Sequence edits in a minibinder against an adhesin

Target adhesin: MKFNFSALNKSLATALVSCAILGGAAAHAADSQSYTINLSATVPADSFQVIPVDSGWIDQTQTMGYDIATSKLQSFEKQFQYKNTAGAIQASLTGNLNTDGKPQLSNGTDVIPLAVKFNNVALSQTATTVVSESAAKAGGRTALNISQDDDKALTVNGSFTGSVAMIFEPVVAE

Starting minibinder: DESNYDVDSEMAVIIPFGPDSGVPPYHGPPLVRFPKGSSPRERRRIRERERRRLQRRLRRLAQ

Computed backbone of the complex, before any changes:
């Protein structure tokens, strides 16, 4: 009489039913394998960055172009990448600012005030949010724009020099 | 923990314009440290103090 092995791998009660069949069914049931998958991940600590997308210019003196047709300075614009995993990003101007809180170029006698925007947000000596918390967590790219502050044709001439200094920082939660 | 401080970073940038400005370009992360467990008010005070120190440094570099 041939045997039957429906009560497989544990063979607890089924040994009573299949008297002539020993071991075969139980052996097949006992062959199940356990697997260990060793996984690891490293989640970096909170990060904050504001850096130029193209770093080739940032260690060099810059020039604002002059538009002959309009007699105005051409704007200076550079892309920056940003991220803050912990909150928004704020920015402020520092260094030599005029009475309106704006940087300026000078030839020694005359001045040309400059307007500074980051992410299309005008900067001043007061720290101002330039990247929202949600955008900063996502990370992205935006423009730093430095332009002539007023919309007037220049009537001054000569070699104009100056600097723009700014500070970017994560917003501290209250 | 020997790190009794939380550390934030800032990013300071100086962009000189013109061929003879006398101001070197600058970019770099000054660090701001807060005692662990410090209140939001204390952290604001510390950040304001460190911002003033950074502004003075940047003003010297921009001179």
């Amino acid at each position: 009489m041939k045997f039957n092995f429906s009560a497989l791998n544990k063979s607890l009660a089924t040994a009573l039913v299949s008297c002539a069949i020993l071991g075969g069914a139980a052996a097949h049931a006992a062959d199940s394998q356990s697997y260990t998958i060793n996984l690891s991940a490293t989640v970096p600590a909170d990060s904050f960055q504001v850096i130029p997308v193209d770093s080739g210019w940032i260690d060099q003196t810059q020039t604002m172009g002059y538009d002959i047709a309009t007699s105005k300075l051409q704007s200076f614009e550079k892309q920056f990448q940003y991220k803050n995993t912990a909150g928004a990003i704020q920015a402020s101007l520092t260094g030599n600012l005029n009475t309106d809180g704006k940087p300026q170029l000078s030839n020694g006698t005359d001045v040309i005030p400059l307007a500074v925007k980051f992410n299309n947000v005008a900067l001043s000596q007061t720290a101002t949010t330039v990247v929202s918390e949600s955008a900063a967590k996502a990370g992205g790219r935006t423009a730093l724009n430095i332009s002539q502050d007023d919309d007037k044709a220049l009537t001054v001439n000569g070699s104009f020099t100056g600097s723009v200094a700014m500070i970017f920082e994560p917003v501290v939660a209250e | 923990d020997e790190s009794n401080y939380d550390v934030d970073s800032e990013m300071a940038v100086i962009i000189p314009f013109g061929p003879d400005s006398g101001v070197p370009p600058y970019h770099g992360p000054p660090l701001v440290r807060f005692p662990k467990g410090s209140s939001p008010r204390e952290r604001r005070r510390i950040r304001e103090r460190e911002r003033r120190r950074l502004q003075r440094r940047l003003r010297r570099l921009a001179q």

All structures were predicted, and every binding outcome was computed from them rather than measured.

The first mutant combined D8E, M11Y and P16T. In the binder's main contact strand, Met11 had touched target Phe48 and Pro16 target Thr61, while Asp8 had no steady partner. The modelled interface improved greatly, and this became the parent sequence. Tyr11 lay against target Val50 and Phe168, Glu8 reached Pro170, and Thr16 kept only a backbone bond to Gln62. The aromatic ring may have suited that nonpolar patch, although no edit was isolated.

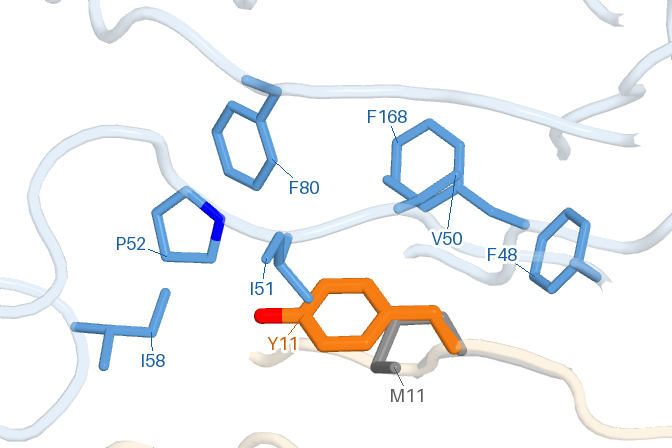
M11Y near target Phe48, Val50 and Phe168, with the old side chain gray, the new one orange and target residues blue. Each close-up shows one of several predicted models, with close polar atoms joined by dashes; the discussion ignores those that don't recur across predictions.

F17M, R47K and L54M came next. Binder Phe17 had nestled among target residues including Met64, Phe76, Leu105 and Ile146, while in the helix Arg47 touched target Val172 and Leu54 target Ile167. The predicted effect was strongly negative. No reliable pose emerged, perhaps because methionine could not fill the ring's hydrophobic pocket.

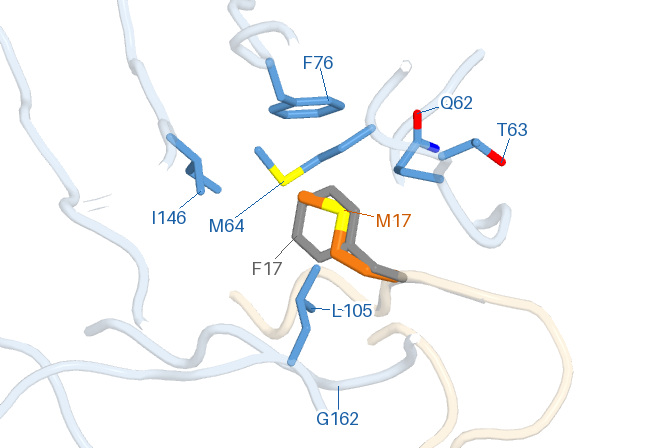
F17M among target Met64, Phe76, Leu105 and Ile146.

E10V, P19D and R47K replaced binder residues lying against target Glu169, Thr61 (marginally) and Val172, respectively. This mutant was far inferior by the score. Val10 removed a like-charge pairing and Lys47 formed a salt bridge with target Glu169, so the contacts did not explain the decline.

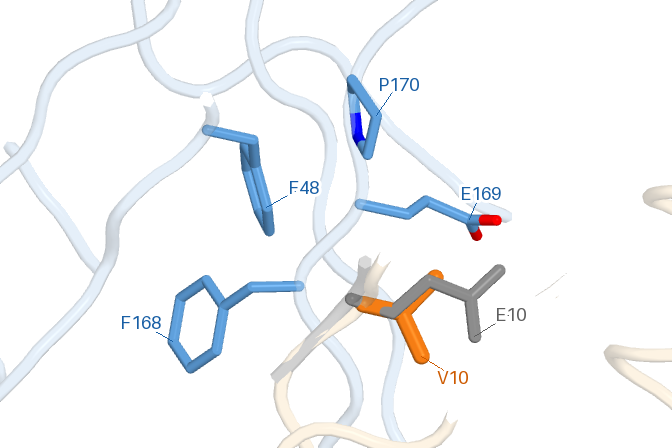
E10V near target Phe168, Glu169 and Pro170.

Q55N shortened a binder helix residue that had touched and hydrogen-bonded to target Thr94. The mutant was predicted to bind much more weakly. It could not be placed with confidence, suggesting that the amide needed glutamine's reach.

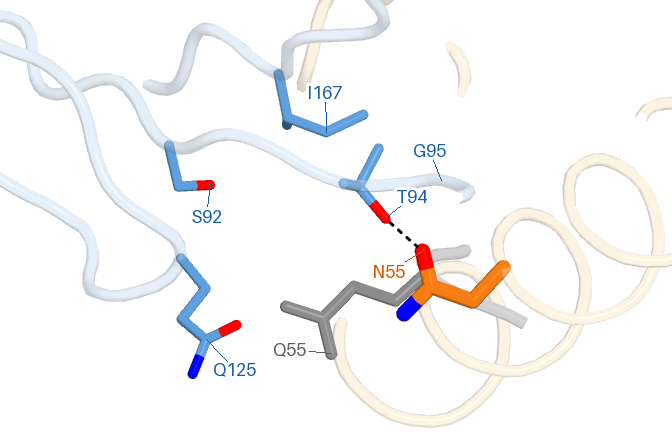
Q55N near target Ser92, Thr94 and Ile167.

Y11V, I14S and F17M altered the binder's strand, where Tyr11 had met target Val50 and Phe168, Ile14 had met Ala165, and Phe17 had filled its pocket. The modelled interface deteriorated sharply. No dependable pose was found, plausibly because so much nonpolar surface was removed at once.

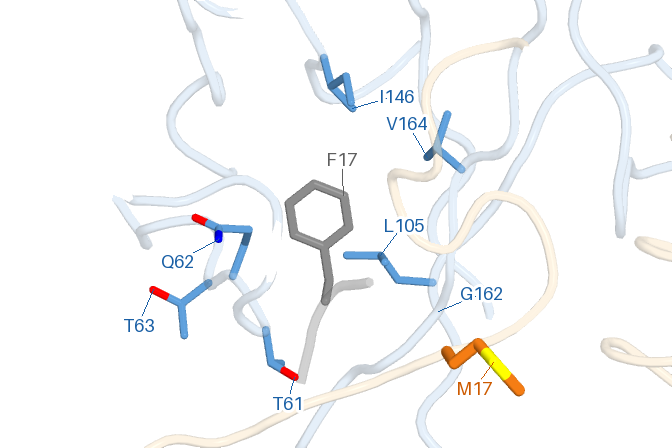
F17M near target Leu105, Ile146 and Val164, with the mutant laid onto the parent's pose.

T16P, R47L and Q63R followed. Binder Thr16 had made a backbone bond to target Gln62, Arg47 had touched Val172, and Gln63 had grazed Asn96. The mutant was superior by the score and became the parent sequence. The restored Pro16 regained target Thr61, Leu47 kept Val172, and Arg63 remained peripheral. Binder Phe17 also reached target Val164, so proline may have helped seat its neighbour, though the credit could not be divided.

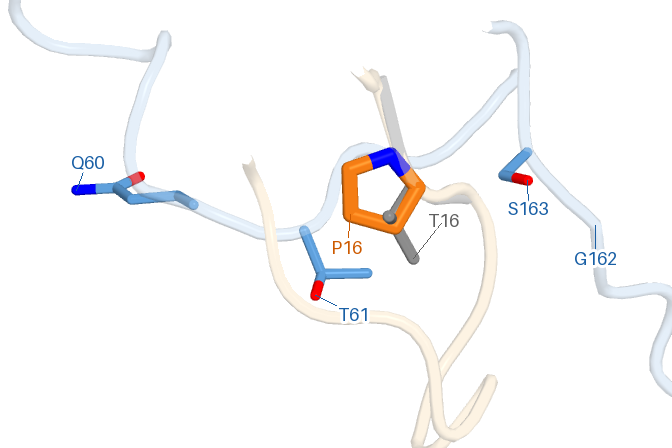
T16P near target Gln60, Thr61 and Gly162.

In the next mutant, D6N, P16H and L54Y replaced binder Asp6, which had no steady contact, Pro16 on target Thr61 and Leu54 on target Ile167. The predicted effect was negative and large. The pose was uncertain, and either new ring might have crowded the interface.

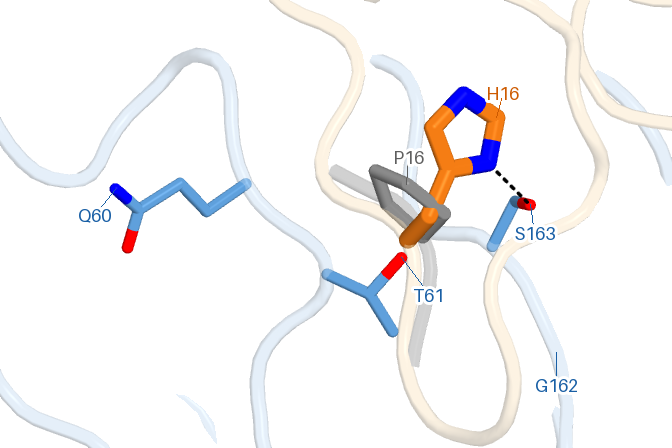
P16H near target Gln60, Thr61 and Gly162.

S9Y, E10H and R51N were tested together. Binder Ser9 had brushed target Phe48 and Pro170, Glu10 had adjoined target Glu169, and Arg51 had formed a salt bridge with that glutamate. Much weaker binding was predicted. His10 and Asn51 each hydrogen-bonded to target Glu169, but the salt bridge was gone and binder Gln55 left target Thr94. Neutral bonds may have been poor substitutes for the charge pair.

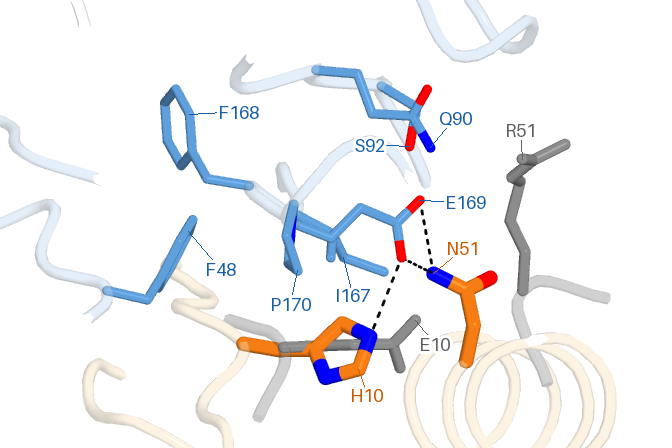
E10H and R51N near target Ile167, Phe168 and Glu169.

E10Q, I15P and R59K changed binder Glu10 beside target Glu169, Arg59 on target Gly95, and Ile15, which had contacted target Trp57, Gln62 and Phe76 and paired its backbone with Val164. The modelled interface deteriorated greatly. Gln10 moved to target Val50 and Lys59 stayed on Gly95, but Pro15 made only glancing contacts. Lacking a backbone NH, proline probably interrupted the strand pairing.

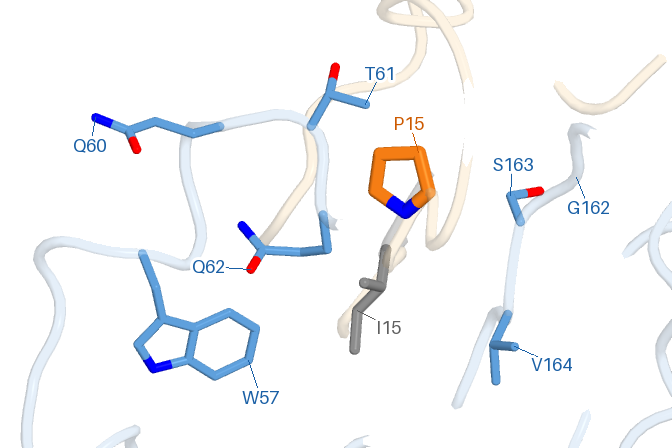
I15P near target Trp57, Gln62 and Val164.

R51L alone replaced the binder arginine that had touched target Ala127 and paired with Glu169. The mutant was far inferior by the score. No trustworthy pose remained, consistent with a need for positive charge opposite that glutamate.

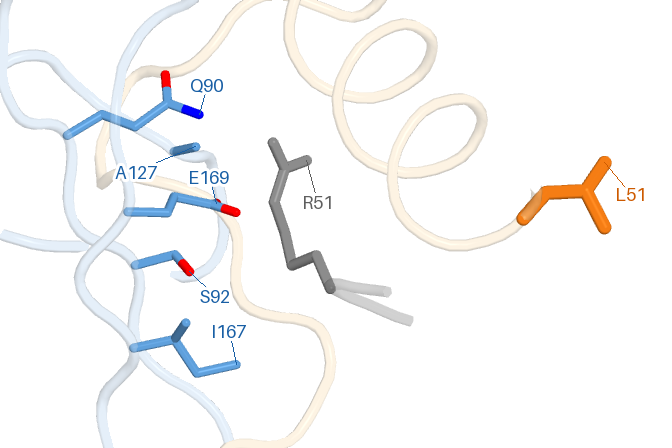
R51L near target Ala127 and Glu169, with the mutant laid onto the parent's pose.

E10R reversed the charge of the binder loop residue beside target Glu169. The mutant was predicted to bind more tightly and was carried forward as the parent sequence. Arg10 lay against that glutamate without a salt bridge, binder Leu47 also reached it, and binder Val7 gained contact with target Thr42 and a backbone bond to Ala45. Relief of repulsion probably contributed, although earlier neutral replacements had scored poorly in combination with other edits.

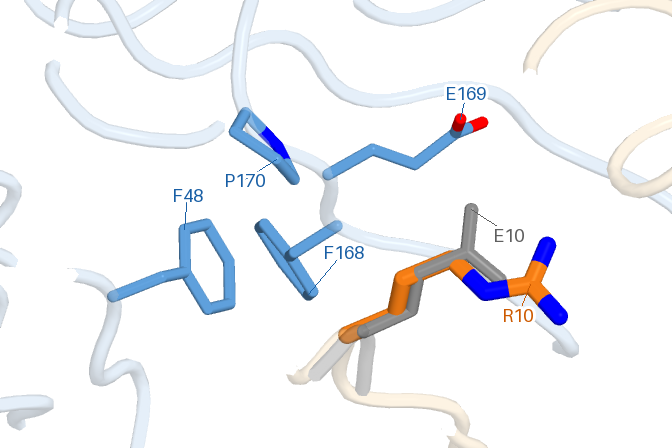
E10R near target Phe168, Glu169 and Pro170, with the old binder laid onto the new pose.

E8D, Y11M and L47R restored three starting residues. Binder Glu8 had hydrogen-bonded to target Ser47, Tyr11 had touched Val50 and Phe168, and Leu47 had met Glu169. The predicted effect was negative. Met11 kept tyrosine's partners and Arg47 shifted to target Val172, but the shorter Asp8 lost its bond, and binder Val7 lost its pairing with target Ala45. A looser hold by the binder's first strand may have been responsible.

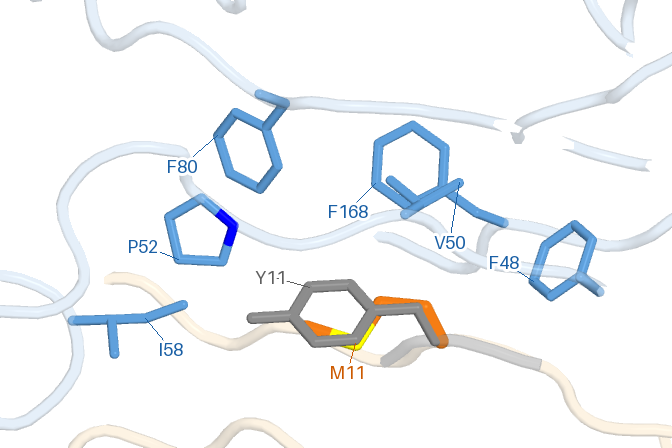
Y11M near target Val50, Phe80 and Phe168.

R51A, R53M and R59H removed helix arginines from the binder: Arg51 had paired with target Glu169, Arg53 had no steady partner, and Arg59 had touched target Gly95. The modelled interface deteriorated markedly. His59 gained a bond to the Gly95 backbone, but Ala51 and Met53 held no lasting contact. The missing salt bridge was again a likely cause.

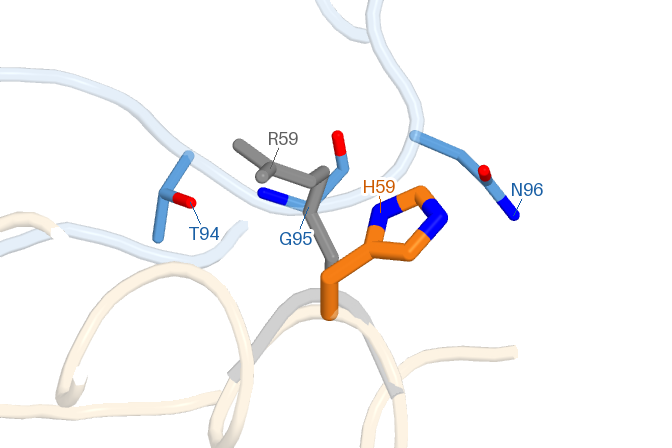
R59H near target Thr94, Gly95 and Asn96.

V7R, P25Q and L54Y replaced binder Val7 on target Thr42 and Pro44, Pro25 on Asp59 and Gln60, and Leu54 on Ile167. Binding was predicted to be far weaker. The binder had no settled position, as in the earlier mutant containing Tyr54, although that edit was never isolated.

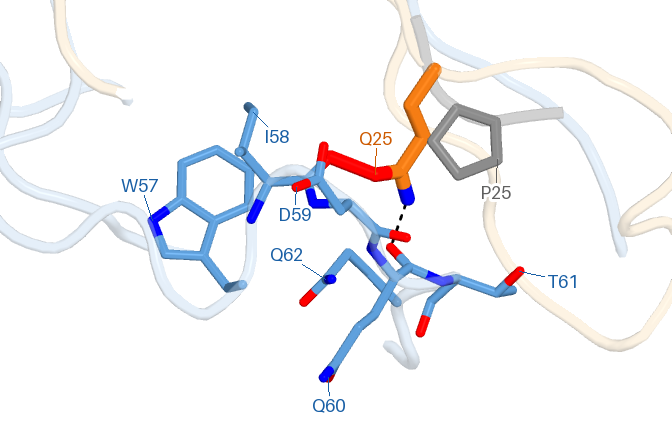
P25Q near target Ile58, Asp59 and Gln60.

Q55E put an acid in place of the binder amide that had hydrogen-bonded to target Ser92 and Thr94 and touched Ile167. This mutant was inferior by the score. Glu55 still touched target Thr94 but lost both bonds. Together with Q55N, this suggested that both the length and the amide of glutamine mattered.

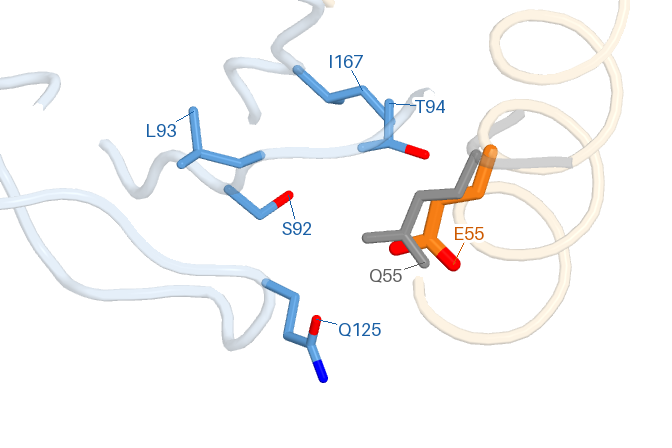
Q55E near target Ser92, Thr94 and Ile167.

Y11D, F17L and R43Q altered binder Tyr11 on target Val50 and Phe168, Phe17 in its pocket, and Arg43 on target Val172. The predicted effect was strongly negative. Gln43 and Asp11 kept their partners, but Leu17 no longer reached target Thr63, Phe76, Ile146 or Val164. An underfilled pocket and an acid on a nonpolar patch could both have contributed.

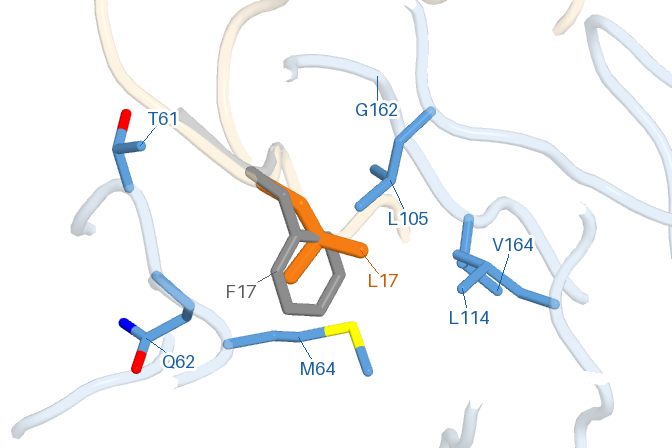
F17L near target Met64, Leu105 and Val164.

H27L, R44D and R53D were then combined. Binder His27 had touched target Ile58 and hydrogen-bonded to Asp59, Arg44 had contacted target Val172, Ala173 and Glu174, and Arg53 had no steady partner. The mutant scored as greatly inferior. Leu27 touched target Pro52 and Ile58 but lost the hydrogen bond, while Asp44 sat near target Glu174, probably causing repulsion.

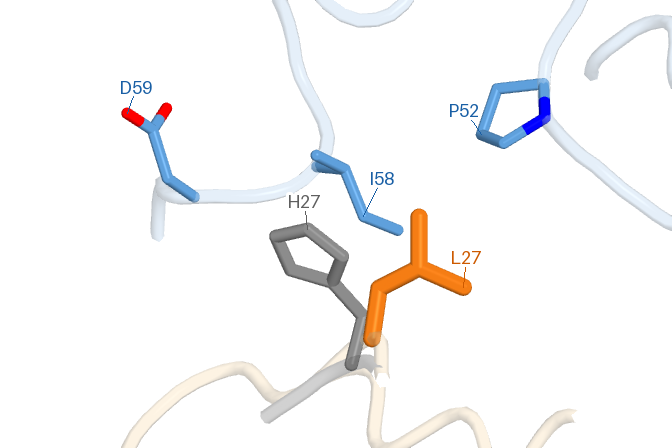
H27L near target Pro52, Ile58 and Asp59.

F17L, L47E and L58D replaced binder Phe17 in the pocket, Leu47 against target Glu169, and Leu58 against target Thr94 and Ile167. The modelled interface deteriorated severely. The pose shifted, Leu17 again reached only part of the pocket, Glu47 had no steady contact, and Asp58 moved to target Asn96. Lost hydrophobic packing and an added acid near Glu169 were plausible causes.

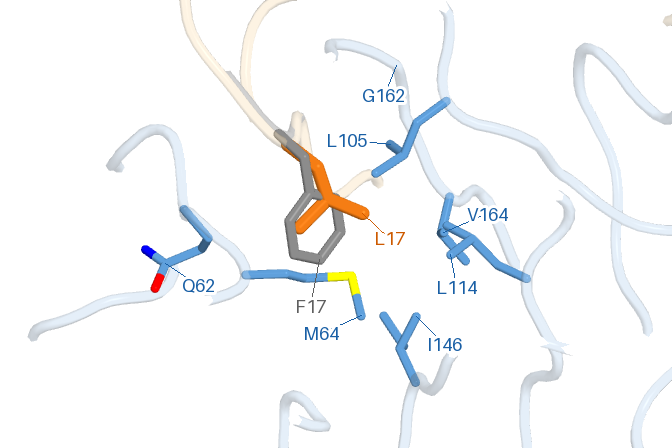
F17L near target Met64, Leu105, Ile146 and Val164.

The best design overall was the E10R mutant, which carried D8E, E10R, M11Y, R47L and Q63R relative to the start. It was far superior to the start by the score, and its interface was predicted with confidence.

Final minibinder: DESNYDVESRYAVIIPFGPDSGVPPYHGPPLVRFPKGSSPRERRRILERERRRLQRRLRRLAR

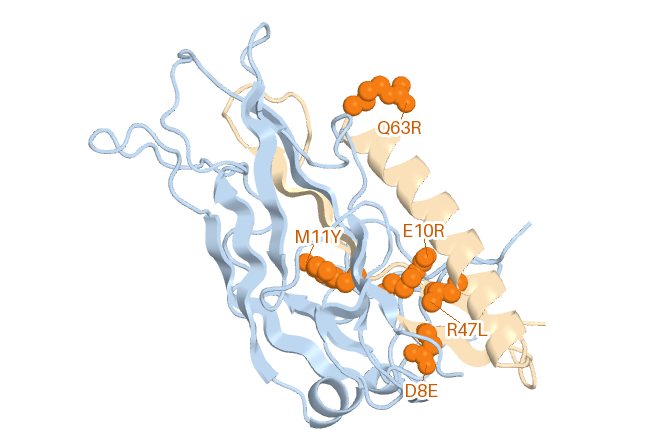
The final complex, with the target pale blue, the binder pale orange and side chains that differ from the start as orange spheres.

For this target, the predictions favored a binder strand whose backbone paired with target Gly162, Val164, Met166 and Phe168. That strand was best served by Phe17 filling the pocket around target Phe76, Leu105 and Ile146, nonpolar Val13 and Ile15, Pro16 against target Thr61, and Tyr11 over target Val50 and Phe168. Binder Val7 and Glu8 extended the contact to target Ala45 and Ser47.

The predictions also favored positive charge facing the target's acids, with binder Arg10 and Arg51 at Glu169 and Arg44 near Glu174. Further along the helix, they favored Leu54 and Leu58 against target Ile167 and Gln55 bonding to target Ser92 and Thr94. They disfavored proline at binder position 15, smaller side chains at 17, tyrosine at 54, loss of the charge at 51, asparagine or glutamate at 55, and acids near target Glu169 or Glu174. Only the preferences at positions 10, 51 and 55 came from single edits; the others were inferred from contacts and combined mutants.